The starting design is a 75-residue minibinder that lays two helices against a bacterial SnoaL-like domain-containing protein. Every structure and outcome here is computed, with nothing measured in a lab.

Target: MSLEEKIVSAVHTYLASFERKDLDAIIDLYADDCWIEDPVGSDRKVGKPALREFYQIAMDAGAKGTLESEIRVAGNEAAFAFCIEIETKKGPMTINPIDVMTFNEEGKITSMRAFFGPRNQRMV

Starting design: MSLKEEDEEYLKELIKAYEIFKDEFEKSAKKLQKLLKSGNASDKELEKEKKEFMQAMFLFMFYAEQIKVLLKKMQ

Folding the sequences together gives this model.
Amino acid sequence: MSLEEKIVSAVHTYLASFERKDLDAIIDLYADDCWIEDPVGSDRKVGKPALREFYQIAMDAGAKGTLESEIRVAGNEAAFAFCIEIETKKGPMTINPIDVMTFNEEGKITSMRAFFGPRNQRMV
Amino acid sequence: MSLKEEDEEYLKELIKAYEIFKDEFEKSAKKLQKLLKSGNASDKELEKEKKEFMQAMFLFMFYAEQIKVLLKKMQ
């Protein structure tokens, strides 16, 4: 598979892992030397142990992710729009971020930044 | 509306959501404590309440983190 094909596959797996609550699948997408910034402006979470904690909590909360755009790939980077939805006792809440990811030569995610603000979410 | 006014309105919305889920978190914690104390909760009841507790905790913390980011921007 080309690097582009690996990147596209990784993004699909990333989003599908929330629905399946497959923590190992989402963590296996990351390189050992990785970080995330979610949302942009927050303190970075560095390395797989920190990411495992972050994604476990999101999955336990019932987050579901669906793709809202083509996955845009340029070189070793990707950007895509998607929706995170959580059903709560107060009604549904949504976030419509753009994720920007960088990848290594093996197609593993080396960084992820989640872009959203007041116009890109619906609070209960 | 100016950028400053947009940030202040956004902050008010975040605080409102934060307070909603802080309240839900506190209610869920009390329910969970009562179920554990009673010793009679079914596995289903306990699992449902644990799930509600974890969701409320995540959302409360999620909105708190956004407040923190926004306050840094406004400084």

The binder's first helix runs along target Pro118, Met123 and Lys90. Its second covers a hydrophobic stretch including target Ile57, Ile86, Met93 and Phe116, then reaches the loop around target Asp43.

## Variant 1

What do glutamate in place of Lys34 and glutamines in place of Lys51 and Phe62 do? Lys34 has no lasting contact, Lys51 sits near target Lys21, and Phe62 packs against target Met93, Ile95 and Phe116.

Result: The set is predicted to be neutral. Gln62 keeps only target Ile95; relief of the lysine repulsion may offset the lost packing.

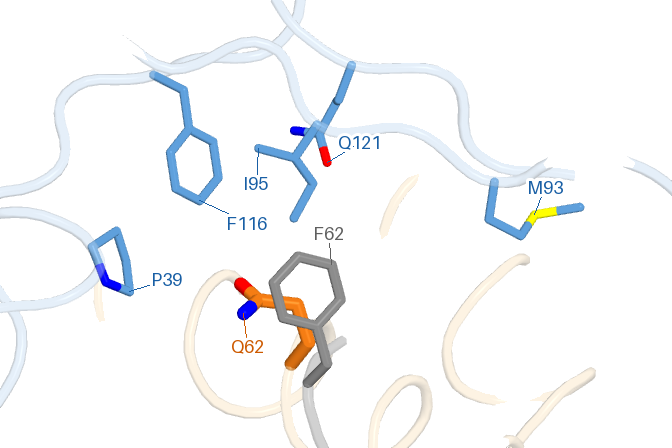
Glutamine in place of Phe62 near target Ile95, with old side chains gray, new ones orange and target residues blue. These views use one predicted model apiece and draw its polar contacts as dashes; the text counts only contacts that most of the models share.

## Variant 2

How does the design fare with tryptophan in place of Lys31, glutamine in place of Glu52 and histidine in place of Glu65? Lys31 lies near target Lys89, Glu52 pairs with it, and Glu65 touches target Ser42.

Result: A predicted loss. Trp31 and His65 make no lasting contact, and Gln52 cannot form the salt bridge, a plausible cost.

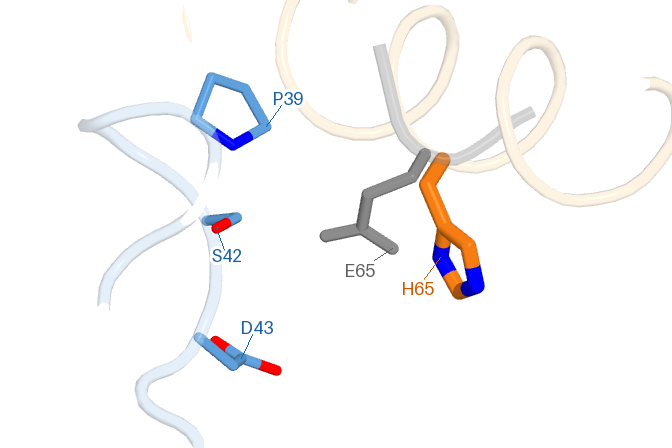
Histidine in place of Glu65, with target Ser42 and Asp43.

## Variant 3

What about just the glutamines in place of Lys51, near target Lys21, and Phe62, on the hydrophobic stretch?

Result: Again the predicted effect is neutral, so the earlier Glu34 apparently matters little. Gln51 grazes target Asp60, and Gln62 skims target Ile95 and Phe116.

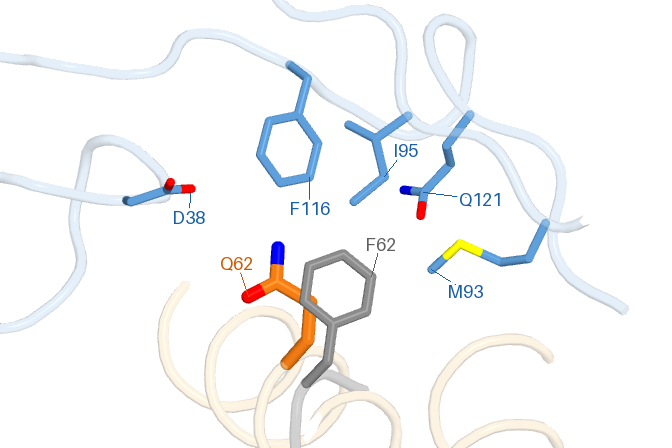
Glutamine in place of Phe62, with target Ile95 and Phe116.

## Variant 4

What follows from glutamine in place of Tyr10, tryptophan in place of Tyr63 and methionine in place of Lys72? Both tyrosines touch target Met123, Tyr10 also meets target Gly117, Pro118 and Gln121, and Lys72 pairs with target Asp43.

Result: These are predicted to be deleterious. Trp63 shifts to target Met93 and Gln121, Gln10 keeps only target Pro118, and the salt bridge goes. Reduced cover of target Met123 may contribute.

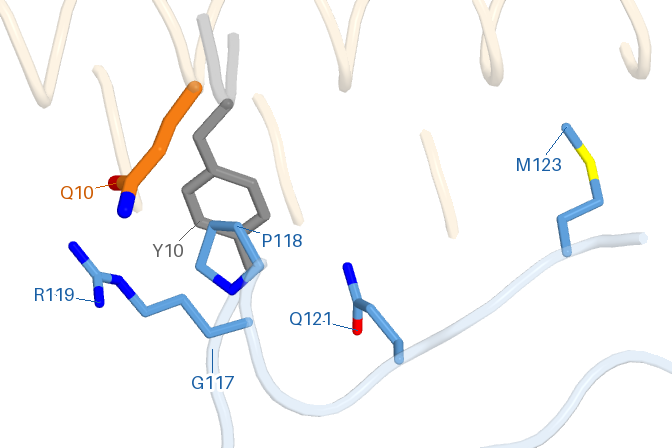
Glutamine in place of Tyr10, with target Pro118 and Met123.

## Variant 5

Consider tryptophan in place of Ala17, methionine in place of Phe62 and aspartate in place of Gln66. Ala17 touches target Met123, the other two touch target Phe116, and Gln66 hydrogen-bonds to target Gln121. What happens?

Result: The prediction is a loss. Trp17 adds target Lys90 and Asp66 keeps the hydrogen bond, but positions 62 and 66 both leave target Phe116, perhaps the cause.

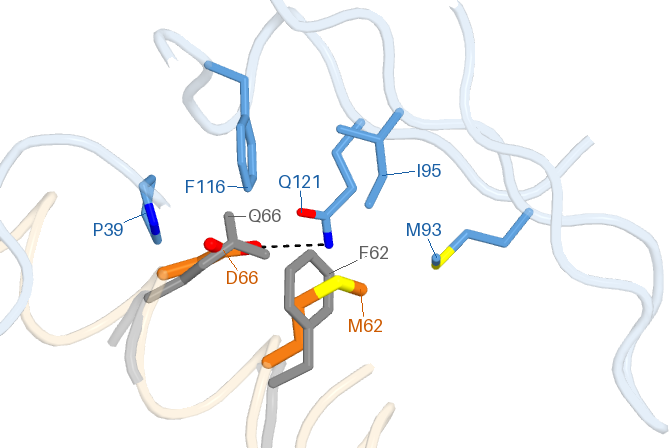
Methionine in place of Phe62 and aspartate in place of Gln66, with target Phe116 and Gln121.

## Variant 6

What comes of aspartate in place of Glu13, leucine in place of Phe21 and glutamine in place of Lys68? Glu13 touches target Met123, Phe21 rests on target Thr88, Lys90 and Val124, and Lys68 is free.

Result: A loss is predicted. None of the new residues holds a contact, suggesting the shorter ones at 13 and 21 cannot reach.

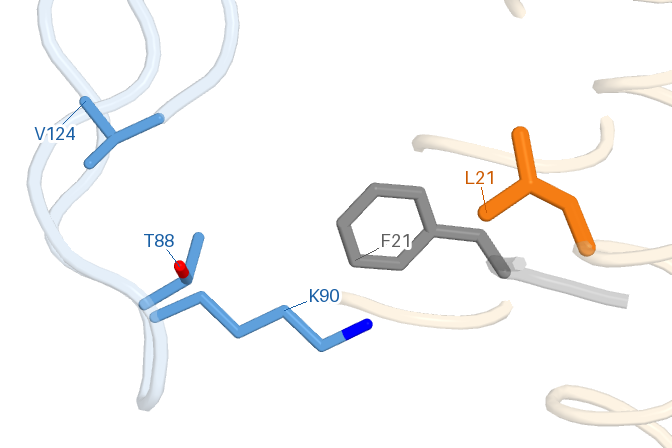
Leucine in place of Phe21, with target Thr88, Lys90 and Val124.

## Variant 7

How about tryptophan in place of Lys31, arginine in place of Gln55 and alanine in place of Lys68? Lys31 neighbours target Lys89, Lys68 is free, and Gln55 hydrogen-bonds to the backbone of target Ala61 and Glu87.

Result: The trio is predicted to be deleterious. Arg55 still packs but loses both bonds, and binder Glu24 leaves target Lys90. Arginine may be too bulky here.

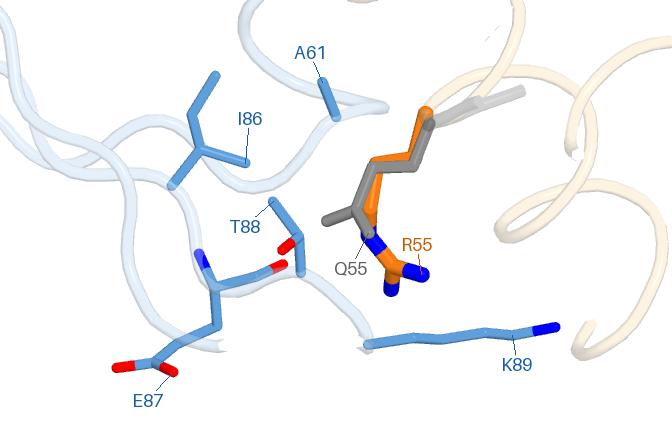
Arginine in place of Gln55, with target Ala61, Ile86 and Glu87.

## Variant 8

What changes with asparagine in place of Glu24, valine in place of Tyr63 and leucine in place of Gln66? Glu24 pairs with target Lys89 and Lys90, Tyr63 touches target Met123, and Gln66 bonds to target Gln121.

Result: This brings a predicted loss. Val63 keeps its contact and Leu66 adds target Pro39, but the salt bridges and hydrogen bond vanish, probably outweighing the packing.

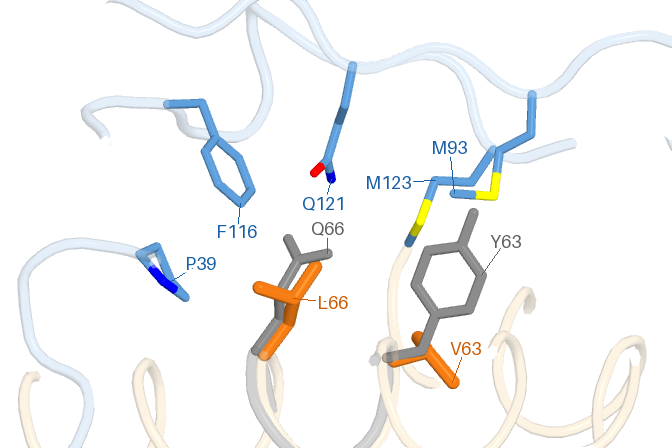
Leucine in place of Gln66 and valine in place of Tyr63, with target Pro39, Gln121 and Met123.

## Variant 9

What do phenylalanine in place of Lys50, aspartate in place of Glu52 and lysine in place of Phe60 do? Only Glu52 engages the target, pairing with its Lys89.

Result: A predicted gain, and all three carry into the running best. Asp52 keeps the salt bridge, the other two make no lasting contact, and binder Lys72 now bonds to the backbone of target Gly41. The contacts offer no clear explanation.

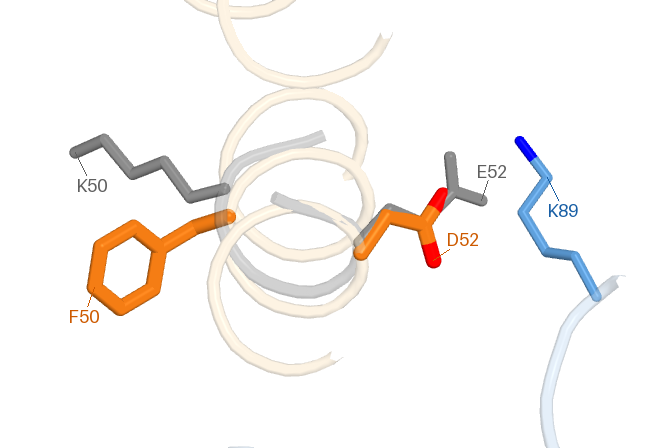
Aspartate in place of Glu52 and phenylalanine in place of Lys50, with target Lys89.

## Variant 10

What is the effect of leucine in place of Tyr10 and isoleucine in place of Leu14? Both originals touch target Met123, and Tyr10 bonds to target Gln121.

Result: The pair is predicted to be deleterious. Both new residues meet target Pro118 but leave target Met123, and the hydrogen bond goes, apparently without enough compensation.

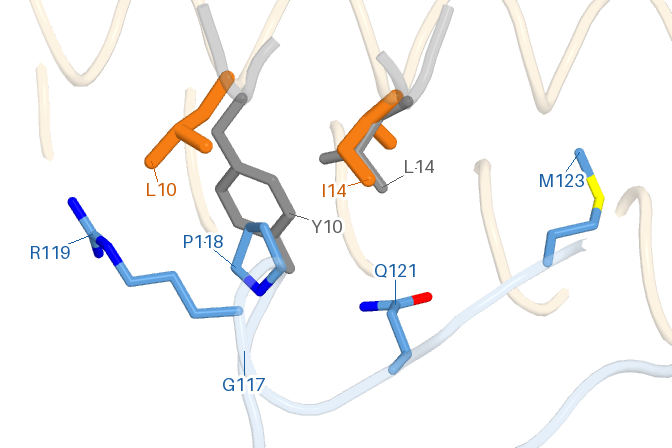
Leucine in place of Tyr10 and isoleucine in place of Leu14, with target Pro118 and Met123.

## Variant 11

Take valine in place of Leu59, phenylalanine in place of Gln66 and aspartate in place of Lys72. Leu59 touches target Thr88 and Met93, while Gln66 and Lys72 bond to target Gln121 and Gly41 respectively. How does it fare?

Result: It gives a predicted loss. Phe66 packs widely, but both hydrogen bonds go and Val59 leaves target Thr88. Asp72 probably suits the loop around acidic target Asp43 poorly.

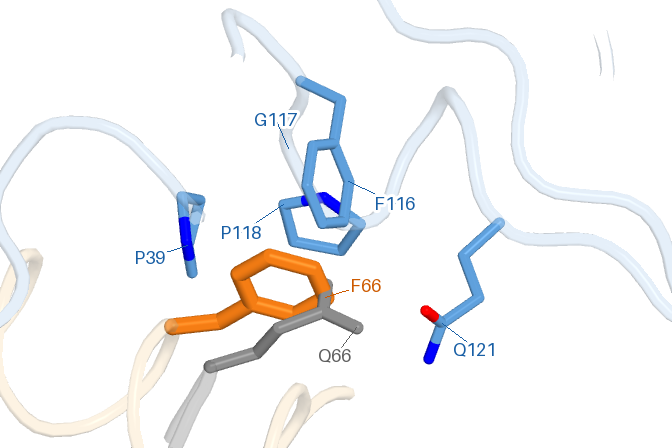
Phenylalanine in place of Gln66, with target Pro39, Phe116 and Gln121.

## Variant 12

What follows from arginine in place of Gln55, valine in place of Phe58 and serine in place of Tyr63? Gln55 bonds to the target backbone, Phe58 packs against target Ile57, Ala58, Ala61 and Ile86, and Tyr63 touches target Met123.

Result: The predicted loss is large, and the binder cannot be placed reliably. Removing two aromatic rings may strip essential packing, though no replacement is isolated.

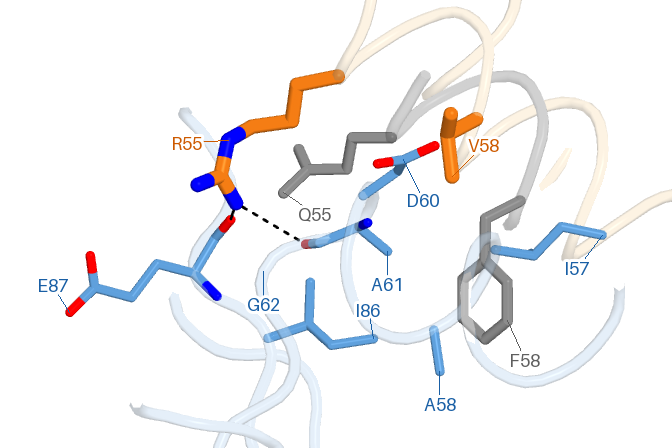
Arginine in place of Gln55 and valine in place of Phe58, with target Ile57, Ala61 and Ile86.

## Variant 13

What about phenylalanine in place of Tyr10 and glutamate in place of Tyr63? Both tyrosines touch target Met123, and Tyr10 bonds to target Gln121.

Result: Together they are predicted to be deleterious. Phe10 lies on target Pro118 and Arg119, and Glu63 takes over the hydrogen bond. A charge beside the hydrophobic stretch may be costly.

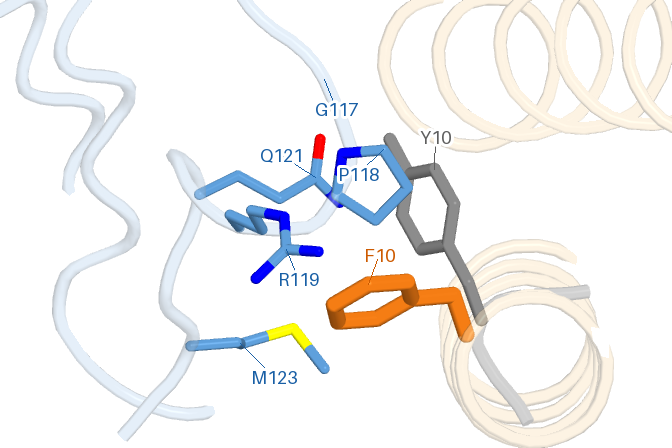
Phenylalanine in place of Tyr10, with target Pro118, Arg119 and Gln121.

## Variant 14

What comes of leucine in place of Glu6, valine in place of Ala17 and leucine in place of Met61? Glu6 pairs with target Arg119, Ala17 grazes target Met123, and Met61 brushes target Ile57.

Result: The predicted effect is neutral, leaving the running best unchanged. Val17 packs against target Met123 while both leucines lose contact, so the changes may cancel.

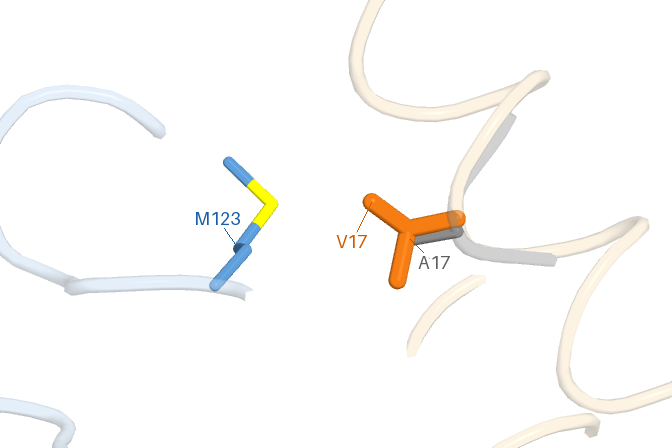
Valine in place of Ala17, with target Met123.

## Variant 15

What happens with glycine in place of Tyr10, arginine in place of Lys51 and serine in place of Gln66? Tyr10 and Gln66 both pack against the target and bond to its Gln121; Lys51 grazes target Asp60.

Result: A large loss is predicted. All three new residues only skim the target. Shrinking two interface side chains likely leaves gaps, and glycine can weaken a helix.

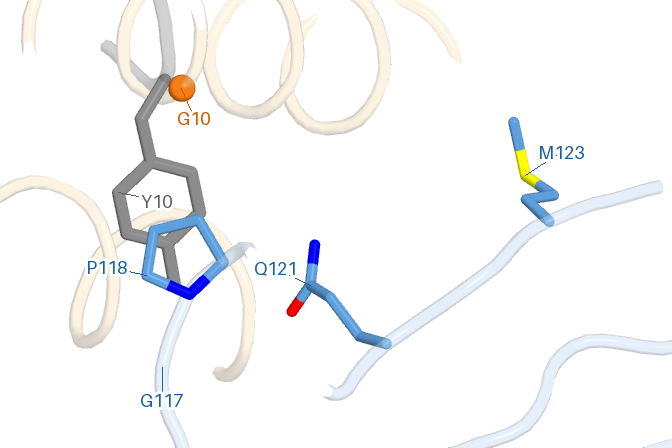
Glycine in place of Tyr10, with target Pro118 and Gln121.

## Variant 16

How about tyrosine in place of Leu14, alanine in place of Gln55 and arginine in place of Lys72? Leu14 touches target Met123, Gln55 bonds to the backbone of target Ala61 and Glu87, and Lys72 to that of target Gly41.

Result: The set is predicted to be beneficial and joins the running best. Tyr14 packs against target Pro118, and Arg72 keeps its bond while pairing with target Asp43. Ala55 gives up the hydrogen bonds but may let the helix settle closer, since binder Phe50 and Lys51 now pack against the target.

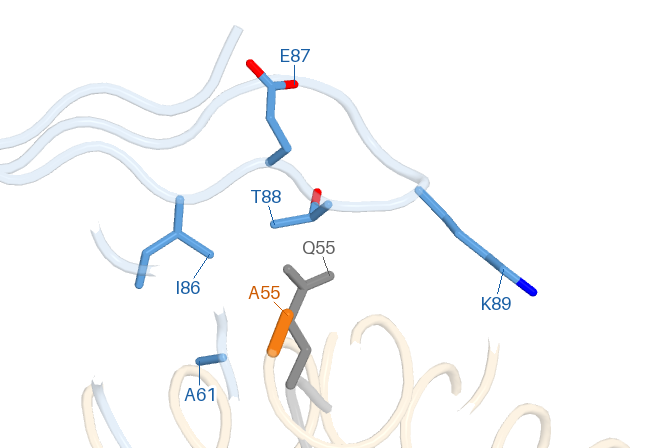
Alanine in place of Gln55, with target Ala61 and Glu87.

## Variant 17

What do tryptophan in place of Phe62 and glutamate in place of Val69 do? Phe62 sits on the hydrophobic stretch, and Val69 on target Gly41 and Ser42.

Result: They are predicted to be strongly deleterious. Trp62 keeps its hydrophobic partners and bonds to target Gln121, but Glu69 leaves target Gly41, and contacts farther up the helix disappear. Extra bulk, or repulsion from target Asp43, could be responsible.

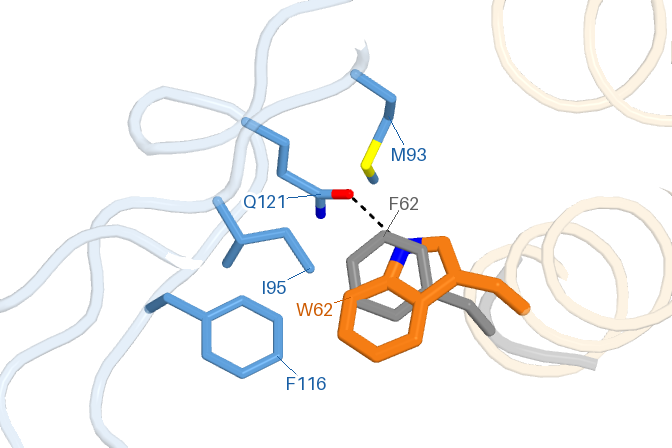
Tryptophan in place of Phe62, with target Met93, Ile95 and Phe116.

## Variant 18

What follows from aspartate in place of Tyr10 and valine in place of Met57? Tyr10 now touches only target Pro118, and Met57 packs against target Ile57.

Result: A predicted gain, so both enter the running best. Val57 only grazes its partner, while Asp10 takes over the salt bridge to target Arg119 from binder Glu6. With binder Tyr14 covering target Pro118, a charge may now serve better than a ring.

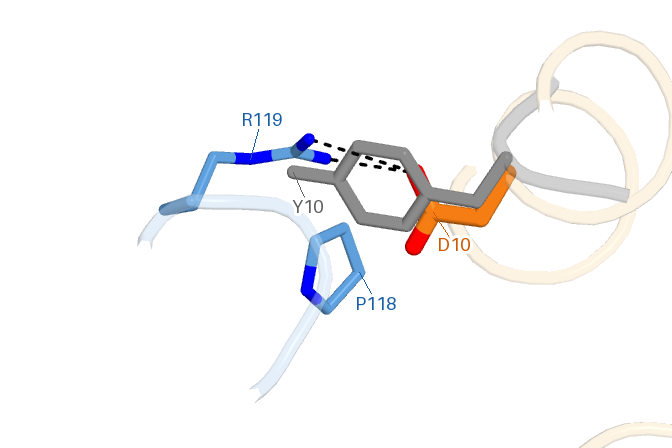
Aspartate in place of Tyr10, with target Pro118 and Arg119.

## Variant 19

What is the effect of proline in place of Met1, glutamine in place of Lys51 and histidine in place of Gln66? Met1 is free, Lys51 now bonds to the backbone of target Glu87, and Gln66 to target Gln121.

Result: The prediction is a large loss. Gln51 bonds to target Lys21 instead, and His66 packs against target Pro39 and Phe116. Losing both original hydrogen bonds may explain it; Gln51 appeared in neutral variants before Lys51 had made its bond.

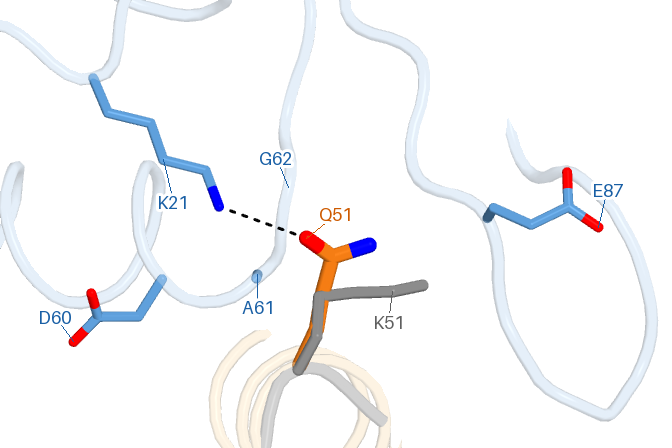
Glutamine in place of Lys51, with target Lys21, Ala61 and Glu87.

## The overall best

Variant 18 is the overall best, a large predicted gain over the start, with a confidently modelled interface. It carries Asp10, Tyr14, Phe50, Asp52, Ala55, Val57, Lys60 and Arg72.

Final design: MSLKEEDEEDLKEYIKAYEIFKDEFEKSAKKLQKLLKSGNASDKELEKEFKDFMAAVFLKMFYAEQIKVLLRKMQ

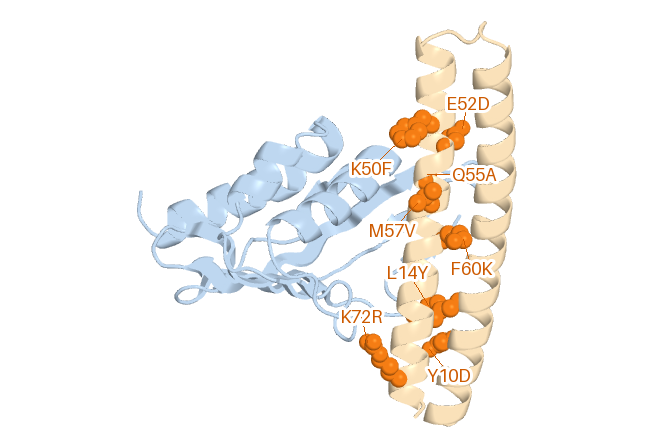
The final complex, target pale blue and binder pale orange, with side chains that differ from the start as orange spheres.

## What the target wants

Because replacements came in groups, these preferences are inferences. The predictions favor hydrophobic binder residues in the middle: Phe58 and Leu59 against target Ile86, Phe21 against target Thr88 and Met123, and Tyr14 on target Pro118, with a small residue at 55. Every variant replacing binder Tyr63 or Gln66, which both end up hydrogen-bonded to target Gln121, is a predicted loss.

At the edges, the predictions favor complementary charges: binder Asp10 for target Arg119, Glu24 for target Lys90, Asp52 for target Lys89 and Arg72 for target Asp43, plus Lys51 for the backbone of target Glu87. They disfavor arginine at binder position 55, smaller side chains at 21 and 58, acids at 69 and 72, and tryptophan at 62, although glutamine there appears tolerated.